Mutating a nanobody against a tRNA deaminase

Target, a bacterial tRNA-specific adenosine deaminase: MDDMYWMEQALEQARRAQAVGEVPVGAVLVADSRVIGTGRNAPVSTRDPTAHAEIGALRSAADARGNYRLPGTVLYVTVEPCTMCVGAIVHARVARVVFGAAEPKAGASDLFADARYNHRVAVTGGVLAEECGALLSAFFRSRRGSV

Starting nanobody, the binder: QVQLVESGGGLVQAGGSLRLSCAASGNISSNYEMGWYRQTPGSQRELVATILMGPYNKAGNTNYVDSVKGRFTISGDNAKNTVYLQMSSLKPEDTAVYYCNLMIFYYYSAGYDDYWGQGTQVTVSS

Backbone model:
């Protein structure tokens, strides 16, 4: 299975967020050629400022494994992680993060290289970026309403 | 601030063609959507066509209202921050003021900035 295959799984989670009125971001955590955790953006509906797709996927996988450390895993997320999620990904000891659409304002994928972190995460961006971005654009256009 | 400059409107006979262009100036450091909306007197603006700009503009991520599918084509030039609307097989019902739109969206704030041109008149005579 290639990166596009797993990003499609993350996109399905993003569509689930969209279906309930959340900004459509989705994530899956992969190990041993299978999804071990899923997450979707849910900060509005849960009233939780930390309820990003990445956090959901990490929590899901950590709960299933009984451990907050998730070495040897790859996180697929439809949008470039923010500073909060970079920190969480590093603390979970994720081996690699793959993201779809860039987030030019709040995206922080360059922070994975910060010397303060004692764990290195491999980073790949742009996987299905157009599809991931189109979903975001459609969501914001729909919330604008009639003009 | 972003400024939009539209051009290409005018009077054309039914069955004819026009090409609209819209150039965005200013600092655009985000990915964004551009498009065209049209308005007749007494109505709200309706979407005509949109296209993703920036890193999204590789696979023709476009949307069209049903009434223009097959007749209108939207395209973009990322290097010039410019969008084009090629209008063919024009009908009298296409008569409207056409507005260029640029939308910048922000994932984490769940918000957007919205910019509009001043509009260009397209008139299709029978």
């Amino acid at each position: 299975m290639d990166d596009m295959y797993w990003m499609e799984q993350a996109l399905e989670q993003a569509r689930r967020a969209q279906a309930v009125g959340e900004v459509p971001v989705g994530a899956v955590l992969v190990a041993d050629s299978r999804v071990i955790g899923t997450g979707r953006n849910a900060p509005v509906s849960t009233r939780d400022p930390t309820a990003h797709a990445e956090i959901g996927a990490l929590r899901s996988a950590a709960d299933a494994r009984g451990n907050y450390r998730l070495p040897g895993t790859v996180l697929y997320v439809t949008v470039e992680p923010c500073t909060m999620c970079v920190g969480a990904i590093v603390h979970a000891r994720v081996a690699r993060v793959v993201f779809g659409a860039a987030e030019p304002k709040a995206g922080a994928s360059d922070l994975f290289a910060d010397a303060r972190y004692n764990h290195r995460v491999a980073v790949t961006g742009g996987v299905l970026a157009e599809e991931c971005g189109a979903l975001l654009s459609a969501f914001f256009r729909s919330r604008r309403g009639s003009v | 601030q972003v400024q939009l400059v539209e051009s290409g409107g005018g009077l054309v006979q039914a069955g004819g063609s026009l090409r609209l262009s819209c150039a965005a100036s200013g600092n655009i450091s985000s990915n964004y959507e551009m498009g065209w909306y049209r308005q007749t007197p007494g109505s709200q603006r309706e979407l005509v066509a949109t296209i993703l700009m920036g890193p999204y503009n590789k696979a023709g991520n476009t949307n069209y209202v049903d009434s223009v599918k097959g007749r209108f084509t939207i395209s973009g030039d990322n290097a010039k921050n410019t969008v084009y609307l090629q209008m063919s097989s024009l009908k009298p019902e296409d008569t409207a003021v056409y507005y260029c739109n640029l939308m910048i969206f922000y994932y984490y704030s769940a918000g957007y900035d919205d910019y509009w041109g001043q509009g260009t008149q397209v008139t299709v005579s029978s």

The site includes a target helix bearing E130, S137, F140 and R144, the tail beyond it, a loop from A101 to A106, and a pocket around H52, E54 and V79 to C82. Numbering is sequential along each chain, with no antibody scheme. Everything said here about binding rests on calculation: structures and outcomes alike are computed, not measured. All mutations are in the binder, and each round builds on the running best, initially the starting nanobody.

1. Q: Binder T50 grazes target R141, F105 rests on target L136, S137 and F140, and Y112 lies against target R144. What do T50D, F105T and Y112Q do in this round? A: The variant scores far below the start and is dropped. No reliable binding mode emerges. Removing two aromatic rings may strip too much packing from the helix, though no single mutation can be blamed.

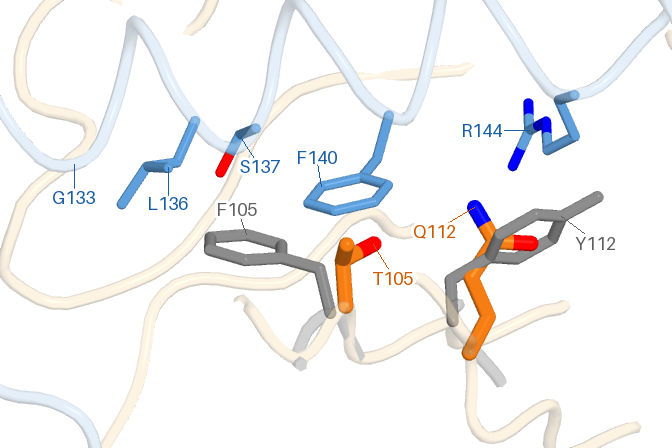
F105T and Y112Q near target L136, S137, F140 and R144, with old side chains gray, new ones orange and target residues blue. These views use one predicted model apiece and draw its polar contacts as dashes; a bond that most other predictions lack is treated as absent in the text.

2. Q: Binder Y108 packs against target H52, C82, E103 and A106 and hydrogen-bonds to the backbone of E80 and C82, while binder G111 hardly meets target F140. How do Y108R and G111E fare? A: Predicted to stabilize the complex, they become part of the running best. R108 forms a salt bridge with target E54 and hydrogen bonds with target H52 and the backbone of V79 and E80. E111 still only brushes F140. Arginine's fit to this polar, acidic pocket is the likelier cause, but the two mutations are not separated.

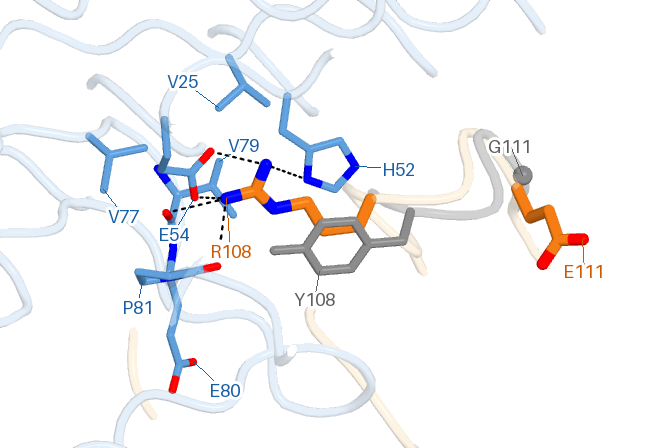
Y108R and G111E, with target H52, E54, V79 and E80.

3. Q: Binder E33 bonds to target S137 and R141, Y56 touches target A102, and Y106 leans on target K105. What follows from E33V, Y56L and Y106W? A: The trio scores far below the running best, with no trustworthy placement on the target. Valine cannot keep E33's hydrogen bond or salt bridge, a plausible cost, though either other change could contribute.

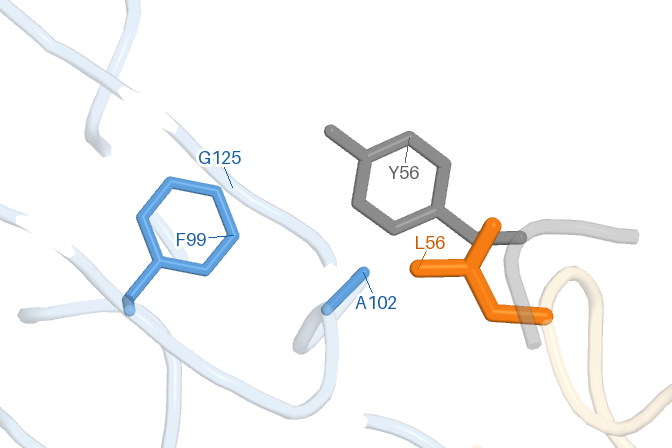
Y56L, with target F99, A102 and G125.

4. Q: Binder N31 hydrogen-bonds to the backbone of target A102 and touches P104. Binder M103 packs on target F140, R141 and R144, and D114 pairs with that last arginine. How about N31I, M103F and D114E? A: They are predicted to destabilize the complex severely, and its geometry becomes uncertain. Isoleucine lacks asparagine's hydrogen-bonding amide, and the two larger side chains may crowd R144.

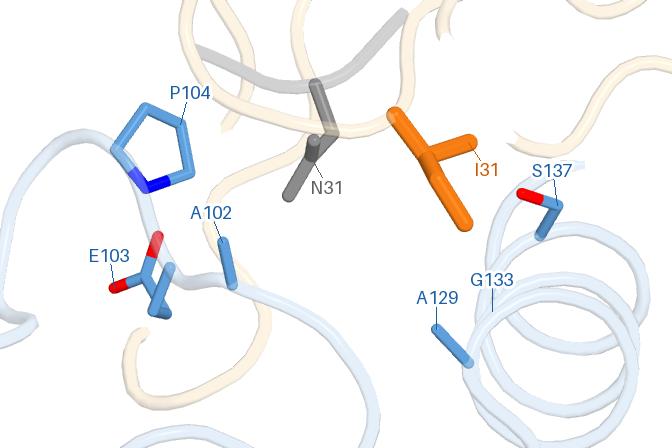
N31I, with target A102, E103 and P104.

5. Q: Binder T50 only skims target R141, while binder D114 makes a salt bridge with target R144. What happens with T50V and D114G? A: This pair also scores far below the running best and yields no dependable model of the complex. The lost salt bridge is the natural suspect, although T50V may share the blame.

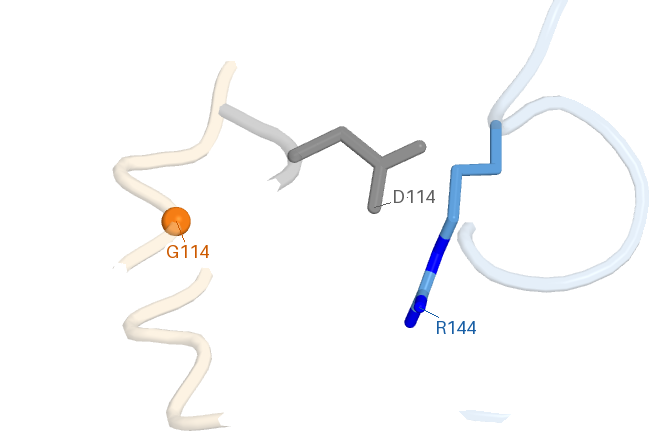
D114G, with target R144.

6. Q: Binder F105 lies on target S137 and F140. What does adding a hydroxyl through F105Y do? A: That one atom is predicted to destabilize the complex greatly, and the nanobody has no convincing placement. The spot probably needs a plain hydrophobic ring, with little room or no good partner for a hydroxyl.

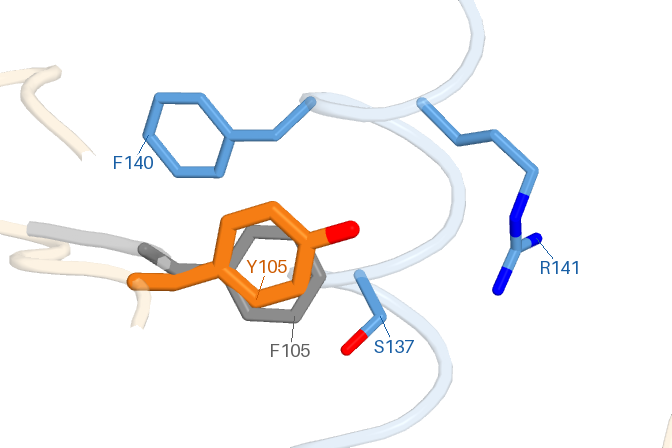
F105Y, with target S137, F140 and R141.

7. Q: Binder E111 has only a glancing contact with target F140. Does shortening it with E111D matter? A: Yes, the variant scores far below the running best, which keeps E111. D111 brushes F140 just as lightly. Elsewhere, binder S30 and N31 lose contacts with target E103 and P104, while binder L52 gains one with target E130. These small shifts do not explain so large a drop.

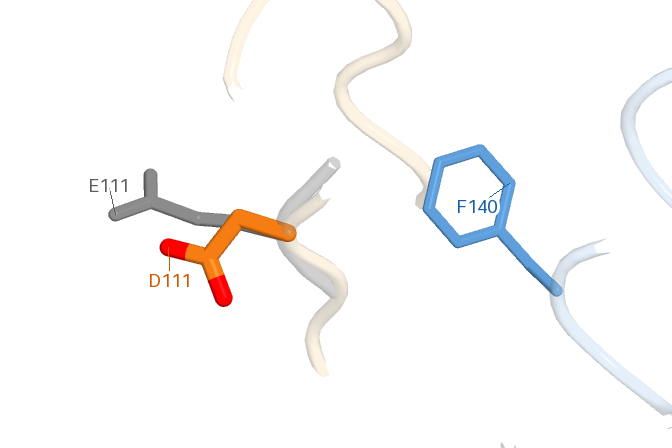
E111D, with target F140.

8. Q: Binder S109 has no lasting contact with the target. What comes of S109L? A: It scores far above the running best and replaces it. L109 packs on target K105 and A106, and neighboring binder R108 gains packing and a backbone hydrogen bond with target E103. Leucine probably covers nonpolar surface that serine left bare and steadies the CDR3 loop. The S30 and N31 contacts lost in round 7 disappear here too, so they seem dispensable.

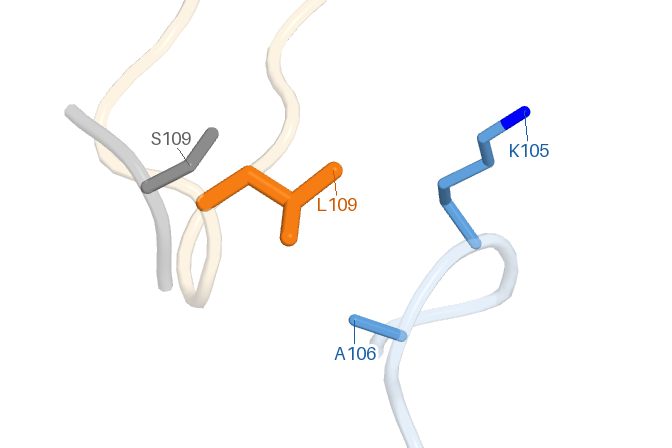
S109L, with target K105 and A106.

9. Q: Binder Y106 packs on target K105, and binder Y112 on target R144. How do Y106E and Y112H compare? A: Together they are predicted to destabilize the complex markedly. E106 does form a salt bridge with K105, and H112 shifts onto target F140. However, binder R108 loses its hold on target E103, and binder L109 leaves target A106. The new charge pair apparently cannot offset the rearrangement, which either mutation might cause.

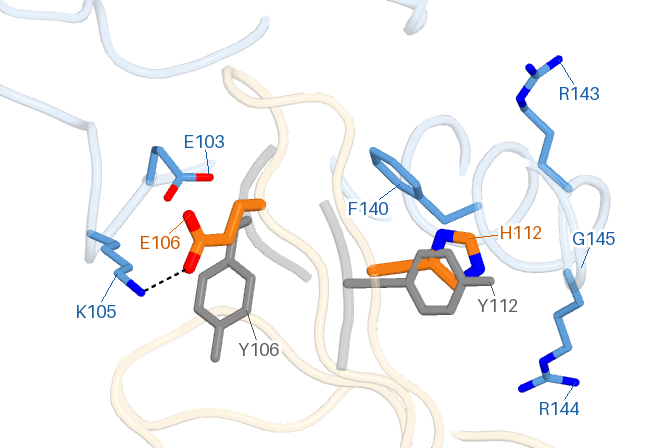
Y106E and Y112H, with target E103, K105, F140 and R144.

10. Q: Binder R108 bonds to target H52, E54 and the backbone of V79 and E80, and binder Y112 rests on target R144. What is the effect of R108I with Y112E? A: The result scores far below the running best, with no credible arrangement of the two proteins. Isoleucine can make none of arginine's side-chain bonds in the pocket, a likely cost, although Y112's ring goes at the same time.

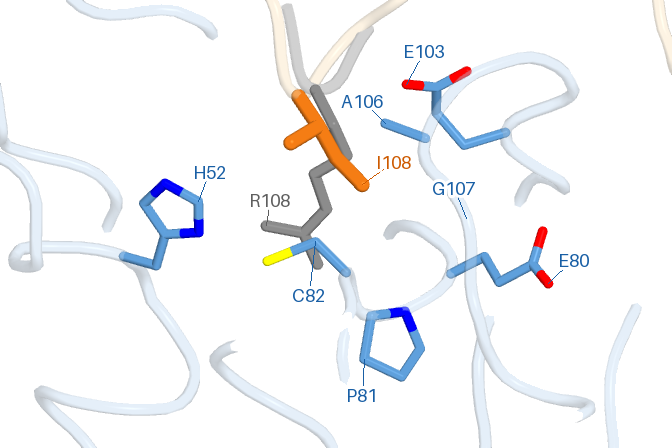
R108I, with target H52, E80, C82 and E103.

11. Q: Binder Y107 packs on target V79, A101, E103 and L136, with a backbone hydrogen bond to E103. What does Y107F change? A: The variant scores about level with the running best, so tyrosine stays. F107 keeps the backbone bond and packs on target V79, L136 and F140. The ring appears to do the work in this largely hydrophobic patch, with little help from the hydroxyl.

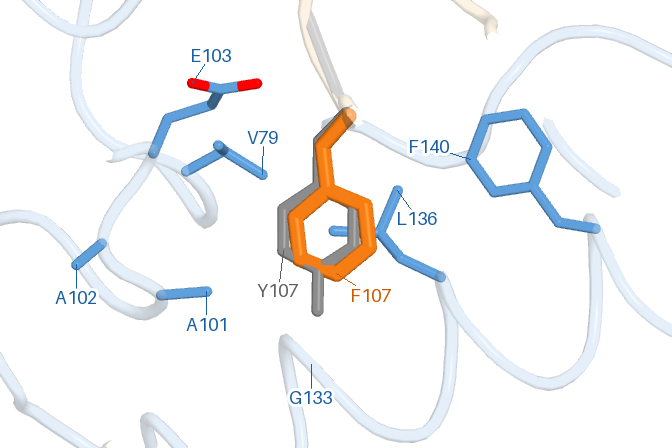
Y107F, with target V79, E103, L136 and F140.

12. Q: Binder Y56 touches target A102, F105 covers target S137 and F140, and D114 pairs with target R144. Where do Y56W, F105Y and D114Y lead? A: They lead to a large predicted destabilization and no well-defined complex. F105Y was already damaging alone, and D114Y removes a salt bridge, so little can be learned about tryptophan at binder position 56.

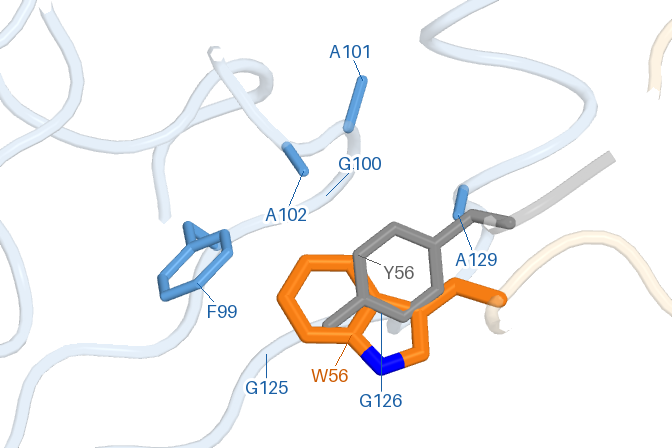
Y56W, with target F99, A101, A102 and A129.

13. Q: Binder Y112 lies against target R144. How does Y112R do by itself? A: It scores far below the running best. R112 still packs on R144 and adds a hydrogen bond to the backbone of target F140, but binder M103 loses touch with R144. A neutral tyrosine ring probably suits this arginine-rich surface better, and an added positive charge may be repelled.

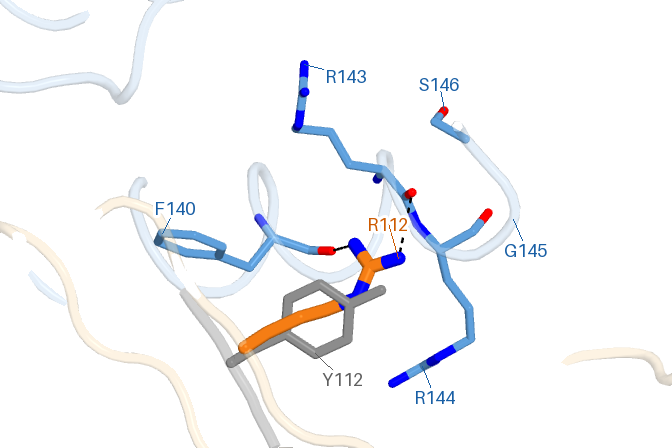
Y112R, with target F140, R143 and R144.

14. Q: Binder K58 makes a backbone hydrogen bond with target E130, and binder Y106 leans on target K105. What about K58R and Y106D? A: The pair is predicted to destabilize the complex strongly. R58 scarcely reaches E130, and D106 sits near the like charge of target E103. As in round 9, binder R108 loses target E103 and binder L109 loses target A106. The repetition suggests that an acid at binder position 106 unsettles the loop, though neither round tests it alone.

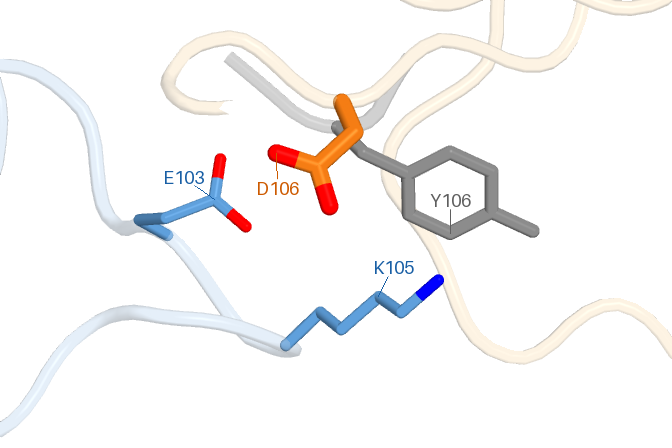
Y106D, with target E103 and K105.

15. Q: Binder G54 and P55, in CDR2, make no persistent target contact, while binder Y107 packs on target V79, A101, E103 and L136. What do G54L, P55Y and Y107F bring? A: This variant scores above the running best and takes over. L54 packs on target A129 and E130, Y55 on target P104, and F107 on target V79, G133, L136 and F140. Binder A59 gives up a backbone bond to target E130. Since Y107F alone was neutral, the gain probably comes from the new CDR2 packing, though the shares of L54 and Y55 are unknown.

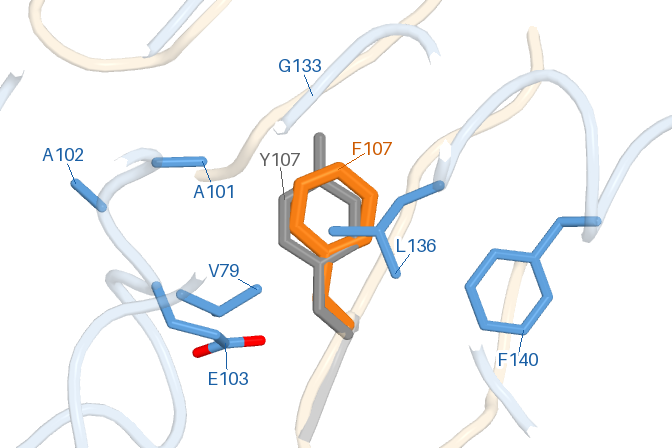
Y107F, with target V79, G133, L136 and F140.

The best design overall carries G54L, P55Y, Y107F, Y108R, S109L and G111E. It scores far above the start, and its interface is predicted with confidence.

Final nanobody: QVQLVESGGGLVQAGGSLRLSCAASGNISSNYEMGWYRQTPGSQRELVATILMLYYNKAGNTNYVDSVKGRFTISGDNAKNTVYLQMSSLKPEDTAVYYCNLMIFYFRLAEYDDYWGQGTQVTVSS

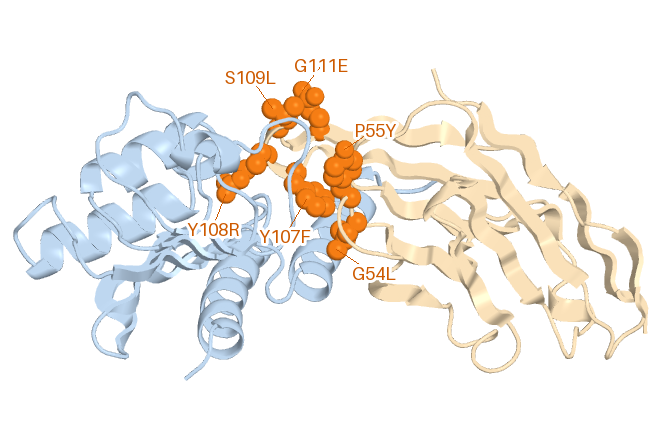
The whole final complex, with the target pale blue, the binder pale orange and side chains that differ from the start as orange spheres.

What does this target want? The predictions favor arginine at binder position 108, reaching target H52 and E54, flanked by phenylalanine or tyrosine at 107 and by leucine at 109 to cover target K105 and A106. Along the target helix they favor binder F105 and Y112, and the best design keeps the salt bridges from binder E33 to target R141 and from binder D114 to target R144. Leucine and tyrosine at binder positions 54 and 55 appear useful together as added packing.

The clearest changes to avoid, each predicted to be very costly alone, are F105Y, Y112R and the unexplained E111D. Combined mutations also argue, less directly, against an acid at binder position 106 and against removing the charges at binder positions 33, 108 and 114.